# Mutating a minibinder against a murein transglycosylase

The starting design is a helical minibinder of 68 residues that lays its second and third helices against a mostly helical surface of a murein transglycosylase from Sphingomonadaceae. All structures and binding effects described here are computed, and none is measured.

Target sequence: MGQCIRQAAAGRTWLERTLWGLRDQEAGWIGAEVLNTNGSYDLGPLQINSSWVPKLAALTGRSARDVRFWLINDPCFNVQAARWIFLSGLSVTGDYWKAIGVYHSPTGWRQRRYVTSVVDHLQRRFGAAMFDK

Starting binder sequence: MSEEKKEAREEIKELIEKLKKALDDGEKKEVLKLVKKVNDIKDDDDEEAWKKLEKYLDKALDFLEFKR

Predicted starting complex, target first:
């Protein structure tokens, strides 16, 4: 995981730390296929929802079947997908904490509970100095 | 109303008051401590109490922004 996260962040410390916070919160694993109540699955180490498979297939020029397989079994592909999803949310929202929230869910008070959990993970891993402006 | 809902509602009220004070004082470490306590509150369906907390959580998160 560490090498995959470092590669995906490509020298951006804030993004590397973000991906660690999301990984800690999602607590997935290589091979994970976790069924959701709506029939979708959360896939791999960063729990990428299967609804993203069509967009990731279009982005990569690969089949949906191959993309789904790699999300489950390739930790570096999984982390790259998580990076793309997070950065897309950041572009749309224009706000770091909103981007964290929409990574988990599009709306709701439970979205903010997710964000507070990620704050806790970030502080435990990187310390309060991470939040110095 | 169950004992668990009464306890959760009181925890939310206390957390809001402490968050207000910590934000007013600019105490980053206290804000971080209080934000983490949200994860300890039992998940119940008191939407009104959570909406009130949500307002102060948004302010706390704005306070906790870091440079990119």
């Amino acid at each position: 995981m560490g090498q995959c996260i470092r590669q995906a962040a490509a020298g951006r410390t804030w993004l590397e730390r973000t991906l660690w916070g999301l990984r800690d919160q999602e607590a997935g694993w290589i091979g994970a296929e976790v069924l959701n109540t709506n029939g979708s699955y959360d896939l791999g180490p960063l729990q990428i929802n299967s609804s993203w498979v069509p967009k990731l297939a279009a982005l990569t020029g690969r089949s949906a079947r191959d993309v789904r397989f790699w999300l489950i079994n390739d930790p570096c592909f999984n982390v790259q997908a998580a990076r793309w999803i997070f950065l897309s949310g950041l572009s749309v929202t224009g706000d770091y904490w909103k981007a964290i929230g929409v990574y988990h869910s599009p709306t709701g008070w439970r979205q903010r509970r997710y964000v507070t959990s990620v704050v806790d993970h970030l502080q435990r891993r990187f310390g309060a100095a991470m939040f110095d402006k | 109303m169950s004992e668990e809902k009464k306890e959760a509602r009181e925890e939310i009220k206390e957390l809001i008051e402490k968050l207000k004070k910590a934000l007013d004082d600019g105490e980053k470490k206290e804000v971080l401590k209080l934000v983490k306590k949200v994860n300890d509150i039992k998940d119940d369906d008191d939407e009104e109490a959570w909406k009130k907390l949500e307002k102060y959580l948004d302010k706390a998160l704005d306070f906790l922004e870091f440079k990119r």

On the binder's second helix, L32, V35 and V38 cover a strip running from target F131 to T116, while binder K28 and N39 add polar contacts. On the third helix, binder L61 rests against target W97 and V115, and binder E54 and D58 form salt bridges with target R112. The binder's tail brings F66 to target Y96, M130 and F131, and R68 to target W14 and L90. Every mutation below is in the binder.

## 1. D45→Y, F63→E and L64→K

Grafting D45→Y, F63→E and L64→K onto the starting design greatly loosens its predicted grip, leaving no reliable binding pose. Binder D45 originally pairs with target R110, F63 only grazes target K133, and L64 lies against target F131. Placing a charge beside that aromatic ring may be costly, though the three effects cannot be separated.

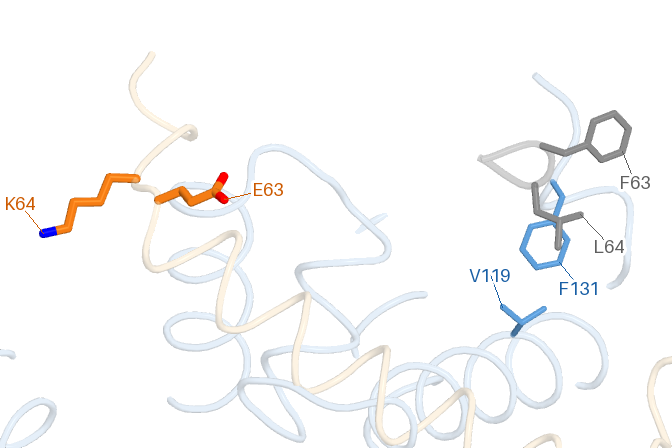
L64→K and F63→E, overlaid on the earlier pose near target V119 and F131, with old side chains gray, new ones orange and target residues blue. Each close-up shows one of several predicted models, with close polar atoms joined by dashes; some don't hold up in repeat predictions, and the text doesn't count them.

## 2. E54→F and L61→I

Due to E54→F and L61→I, the modelled interaction is severely undermined, and the binder's placement becomes uncertain. Phenylalanine cannot replace the salt bridge from binder E54 to target R112. Isoleucine branches closer to the backbone than leucine and may fit less well against target W97 and V115. Either change could be responsible.

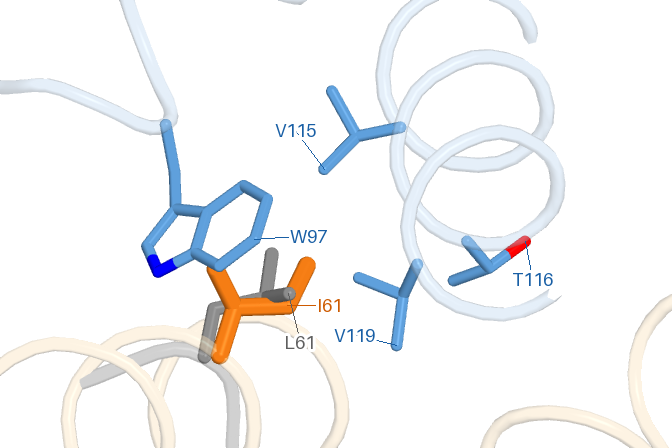
L61→I, overlaid on the earlier pose near target W97, V115, T116 and V119.

## 3. D58→E

Per the model, D58→E probably does little to alter affinity, and it is not kept. Glutamate preserves the charge on the third helix, but the longer side chain holds no steady salt bridge to target R112. This suggests that the bridge from binder D58 is dispensable.

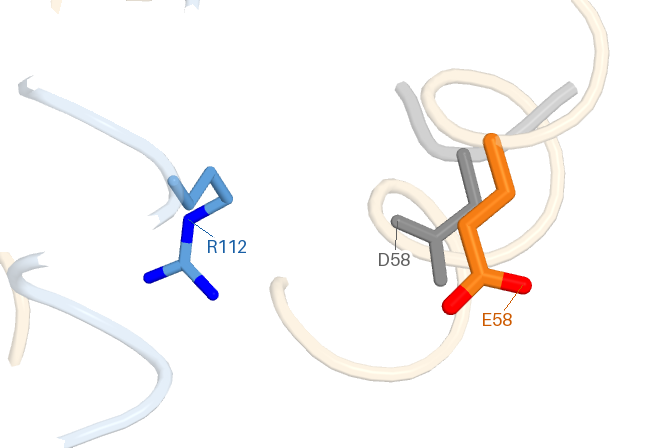
D58→E beside target R112.

## 4. K28→L and F66→K

Adding K28→L and F66→K sharply weakens the predicted hold on the target, and no dependable pose emerges. Binder K28 touches target F131 and pairs with target D132, a charge pairing that leucine cannot make. Lysine at binder position 66 brings a charge to the hydrophobic patch of target Y96, M130 and F131. Both are plausible costs.

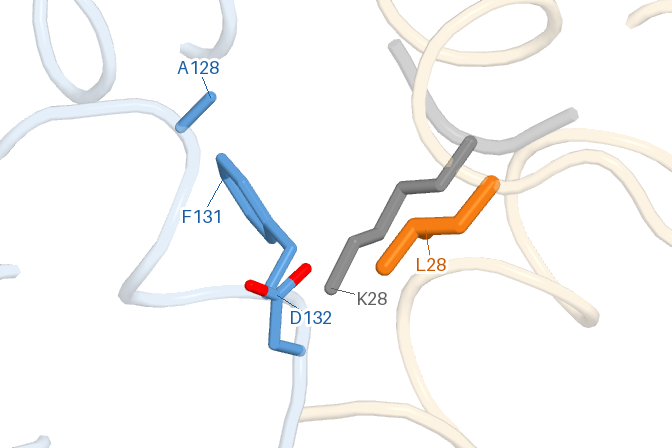
K28→L with target A128, F131 and D132.

## 5. E54→L

With E54→L alone, the computed interaction is badly undermined, and the binder has no well-defined seat. Leucine could still lie along target R112, but it cannot pair with the arginine's charge as glutamate does. Compared with variant 3, this suggests that binder E54 is the more important of the acids facing that arginine.

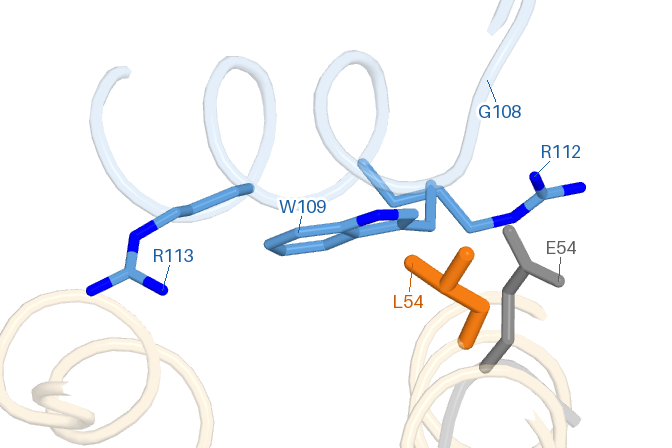
E54→L, overlaid on the earlier pose near target W109, R112 and R113.

## 6. F66→I

The model indicates that F66→I probably boosts affinity, and this variant becomes the best design so far. In the binder's tail, isoleucine keeps the contacts with target Y96, M130 and F131 and also reaches target W97. A compact, branched side chain may nest in this patch better than a flat ring.

Elsewhere, binder K28 gains packing and a hydrogen bond to the backbone of target A128, and binder E65 no longer sits near the like charge of target D95. These shifts may contribute too.

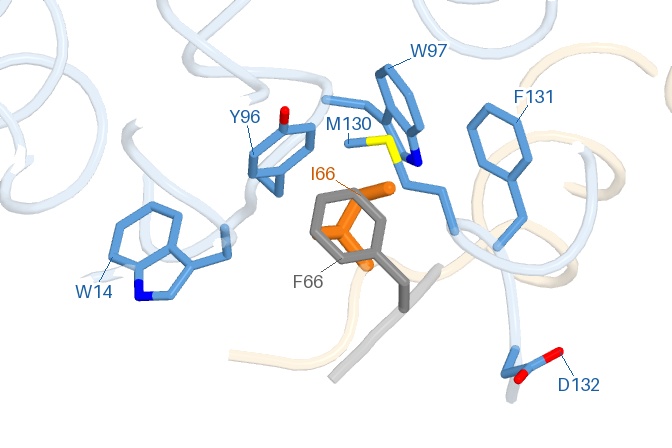
F66→I among target W14, Y96, W97, M130 and F131.

## 7. K67→Y

Grafting K67→Y onto the best design so far loosens its predicted grip. The tail lysine only brushes target W14, M130 and D132, and tyrosine likewise just skims target W14 and K133. Binder D43 gains a salt bridge to target R113, but binder K28, W50 and D58 lose contacts with target A128, R113 and R112, respectively. The cost may therefore be indirect.

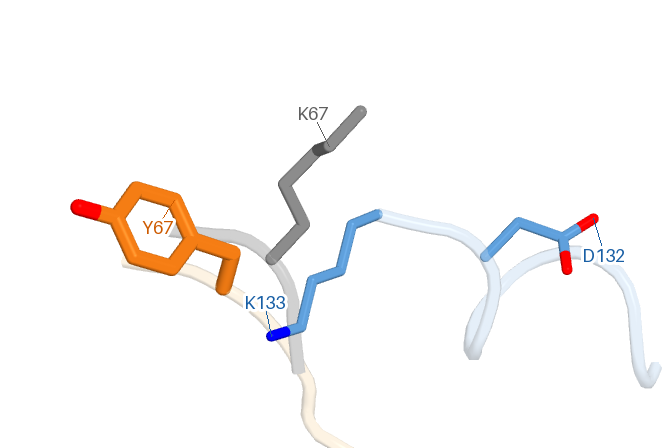
K67→Y near target D132 and K133.

## 8. K28→S, L32→A and N39→Y

Due to K28→S, L32→A and N39→Y, the predicted interaction is greatly weakened, with no trustworthy pose. All three lie on the second helix. Serine gives up the charge facing target D132, and alanine removes most of the side chain covering target Q123, A128 and F131. Tyrosine puts a bulky ring where asparagine hydrogen-bonds to target T116. None can be singled out.

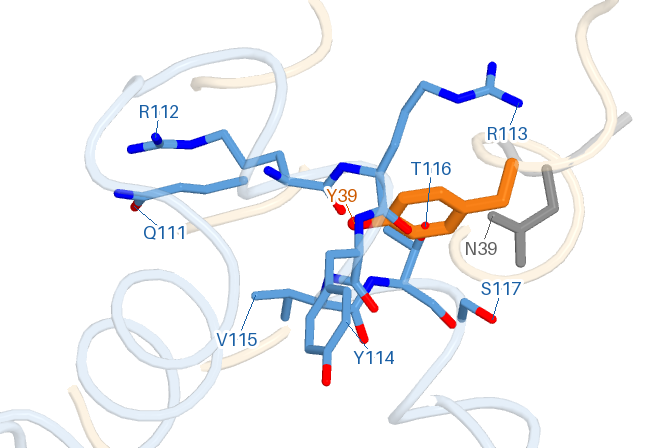
N39→Y, overlaid on the earlier pose near target R113, T116 and S117.

## 9. K28→L and N39→W

Per the model, K28→L and N39→W probably lower affinity a great deal, and the binder cannot be placed reliably. Leucine lacks the amino group that links binder K28 to target D132 and the backbone of target A128. Tryptophan may also be too large for the asparagine's place against target T116 and S117.

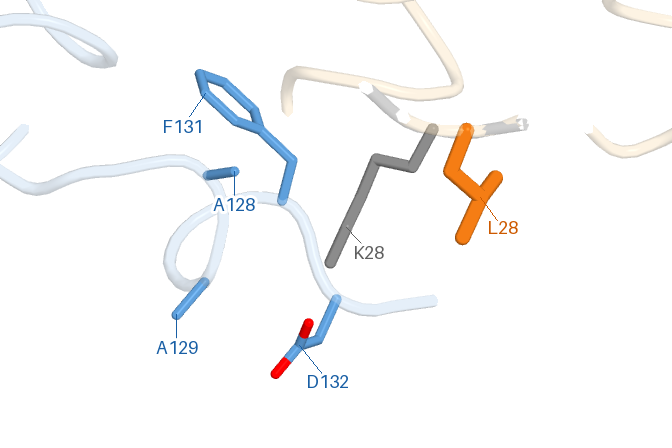
K28→L, overlaid on the earlier pose near target A128, F131 and D132.

## 10. D45→E, L57→N and K67→I

Introducing D45→E, L57→N and K67→I greatly loosens the modelled grip and leaves the pose unresolved. The contacts do not explain this: binder D45 now has no steady partner, L57 only grazes target R112 and T116, and K67 is peripheral. One possibility is that polar asparagine at position 57 disturbs the packing of the binder's own helices.

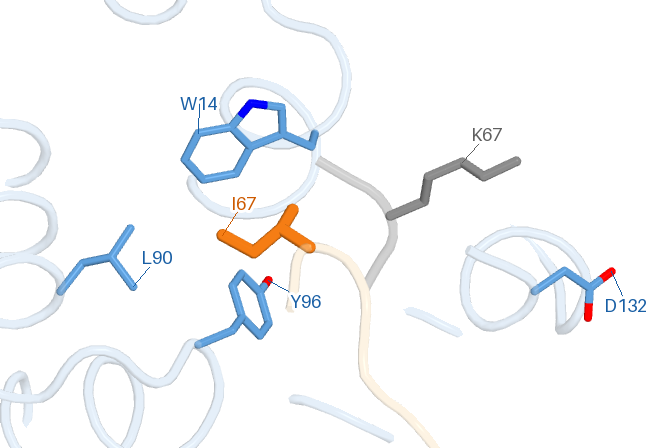
K67→I with target W14, L90, Y96 and D132.

## 11. D44→M, E54→L and L61→H

Owing to D44→M, E54→L and L61→H, the computed interaction is heavily undermined, and no convincing pose remains. The variant removes acids that pair with target R113 and R112, and offers a more polar ring to target W97 and V115. Since E54→L is already very damaging alone, we learn little about the other two mutations.

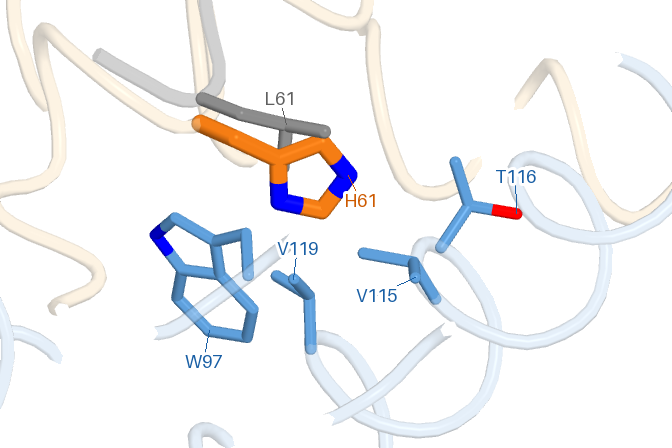
L61→H, overlaid on the earlier pose near target W97, V115, T116 and V119.

## 12. L61→V

According to the model, L61→V probably lowers affinity steeply, and the binder's position becomes uncertain. Valine is hydrophobic but shorter than leucine, so it may fail to reach target W97 and V115. Its branching near the backbone also suits a helix less well, a trait shared with the isoleucine of variant 2.

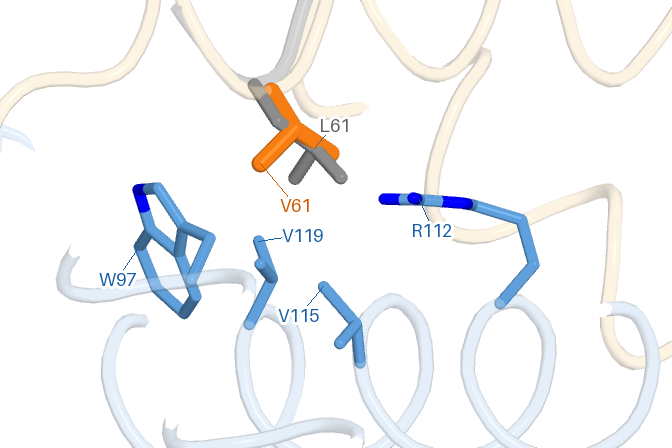
L61→V facing target W97, R112, V115 and V119.

## 13. K28→R and R68→D

Grafting K28→R and R68→D onto the best design so far makes its predicted grip far looser, with no settled pose. Arginine keeps the charge at binder position 28 but may not reproduce lysine's geometry at target A128 and D132. At the tail's end, short aspartate lacks the long side chain that lies against target W14 and L90. Either could account for the loss.

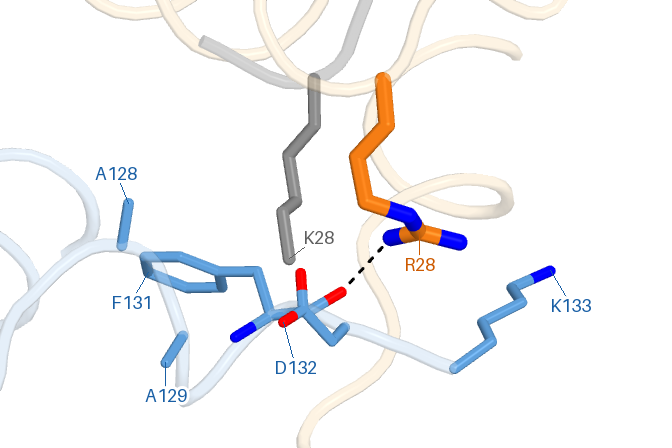
K28→R near target A128, F131, D132 and K133.

## 14. K28→W and N39→T

Due to K28→W and N39→T, the modelled interaction is much weaker, and the pose is unreliable. Tryptophan cannot form the salt bridge to target D132. Threonine is small and polar, but may not reach target T116 and S117 as asparagine does. As in variants 8 and 9, these two positions change together, so their effects remain entangled.

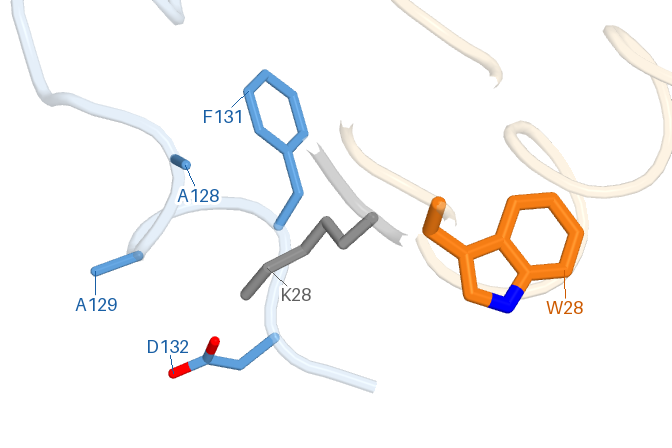
K28→W, overlaid on the earlier pose near target A128, F131 and D132.

## 15. D44→G and E65→K

Per the model, D44→G and E65→K probably boost affinity, and both join F66→I in the best design so far. Glycine gives up a salt bridge to target R113, while the tail lysine, like the glutamate before it, only skims target residues M130 to K133.

These contacts do not explain the gain. Elsewhere, binder K29 meets target A128, binder N39 hydrogen-bonds to target S117, and binder W50 shifts from target R113 to R112, while binder D58 loses its bridge. A less negative tail may also suit the neighborhood of target D95 and D132, but neither mutation is tested alone.

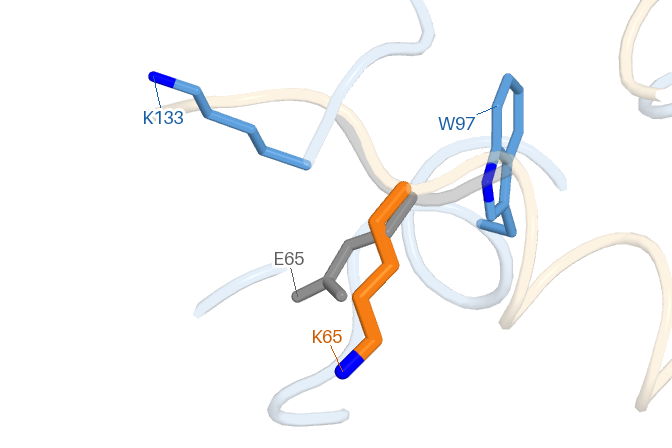
E65→K with target W97 and K133.

## 16. L32→V and R68→K

Adding L32→V and R68→K loosens the predicted grip. Both keep the chemical class while shortening the side chain. Binder V32 still meets target Q123 and F131 but loses A128, and binder K68 keeps target W14 but loses L90. Hydrogen bonds from binder K28 to target A128 and from binder L64 to target W97 also disappear. Reach seems to matter at one or both positions.

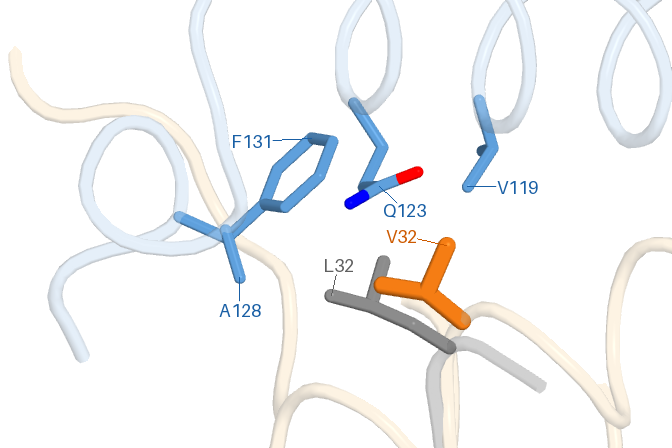
L32→V beside target V119, Q123, A128 and F131.

## 17. I12→A, D45→F and L61→F

Due to I12→A, D45→F and L61→F, the predicted interaction is greatly reinforced, and all three are carried forward. Binder F61 keeps the backbone hydrogen bond to target W97 and the packing against W97 and V115, and its larger ring extends to target T116 and V119. Binder N39 gains a hydrogen bond to target D120, which loses its salt bridge with binder K36.

Binder positions 12, on the first helix, and 45, in a loop, have no steady target contact before or after. Fuller hydrophobic packing by F61 is thus the likeliest explanation, although no variant isolates it.

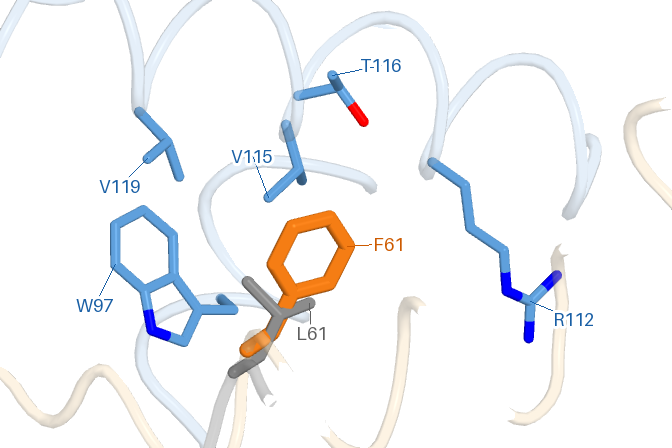
L61→F among target W97, R112, V115, T116 and V119.

## 18. V35→I and D40→E

The model suggests that V35→I and D40→E leave affinity about the same, and neither is kept. On the second helix, isoleucine covers target T116 and V119 just as valine does. Glutamate avoids the close approach of binder D40 to the like charge of target D120. Binder N39 gains hydrogen bonds to target T116 and S117 while binder E47 leaves target W109, so small gains and losses may cancel.

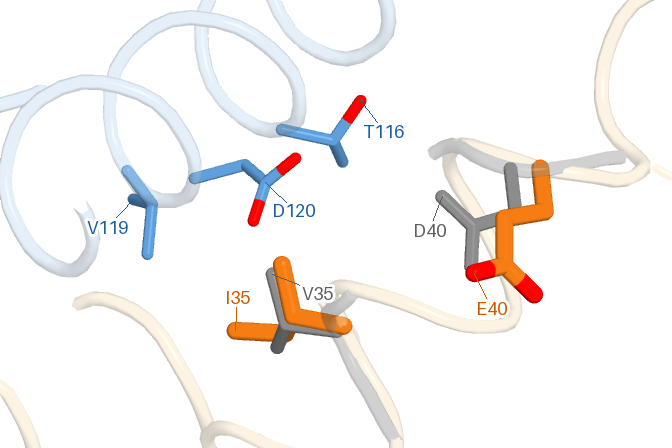
V35→I and D40→E with target T116, V119 and D120.

## 19. N39→Y and E54→F

Grafting N39→Y and E54→F onto the best design so far drastically loosens its modelled grip, leaving no credible pose. Aromatic rings replace the asparagine that hydrogen-bonds to target D120 and the glutamate that pairs with target R112. Variant 5 suggests that losing the glutamate could be enough, though tyrosine may also crowd the target helix.

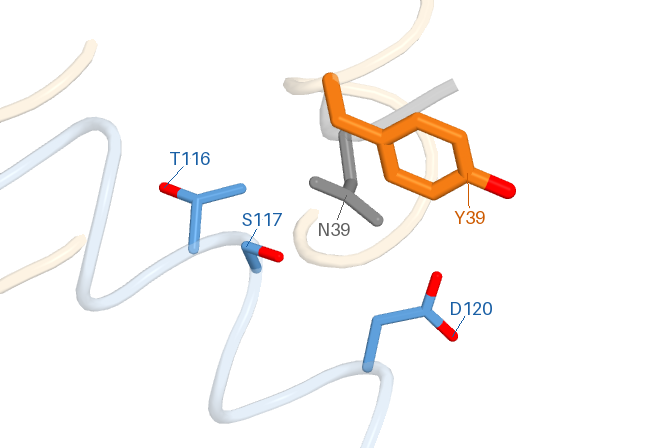
N39→Y, overlaid on the earlier pose near target T116, S117 and D120.

## The final design

The overall best is variant 17, which is predicted to bind far better than the start and has a confidently modelled interface. It carries I12→A, D44→G, D45→F, L61→F, E65→K and F66→I.

Final binder sequence: MSEEKKEAREEAKELIEKLKKALDDGEKKEVLKLVKKVNDIKDGFDEEAWKKLEKYLDKAFDFLKIKR

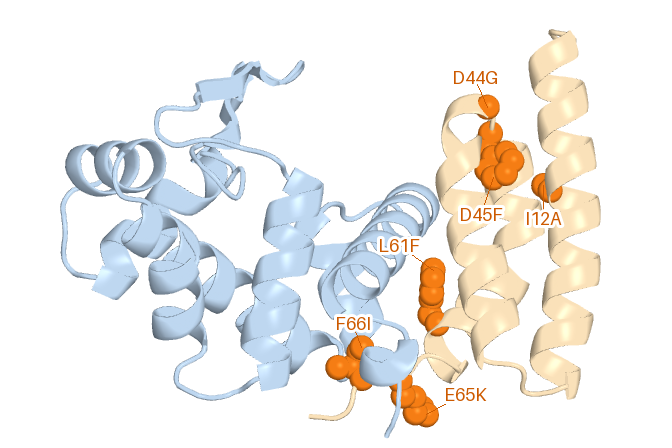
The whole final complex, with the target pale blue, the binder pale orange and side chains that differ from the start as orange spheres.

## What this target wants from a binder

The predictions favor well-fitted hydrophobic side chains at the center of the interface. Binder position 61 appears to suit a large one, such as phenylalanine, spanning target W97, V115, T116 and V119. Position 66 prefers isoleucine to phenylalanine against target Y96, W97, M130 and F131. Binder L32 and L64 also cover target F131, and position 35 seems to accept valine or isoleucine.

Around this center, the clearest preference is for glutamate at binder position 54, facing target R112. The predictions also favor keeping binder K28 near target A128, a small polar N39 near target T116 and D120, and a long R68 against target W14 and L90, though that evidence comes only from combined mutations.

They argue against a hydrophobic replacement for binder E54, valine at 61 and tyrosine at 67. Less certainly, they also disfavor charges at 64 and 66, bulky rings at 39, and shorter side chains at 32 and 68.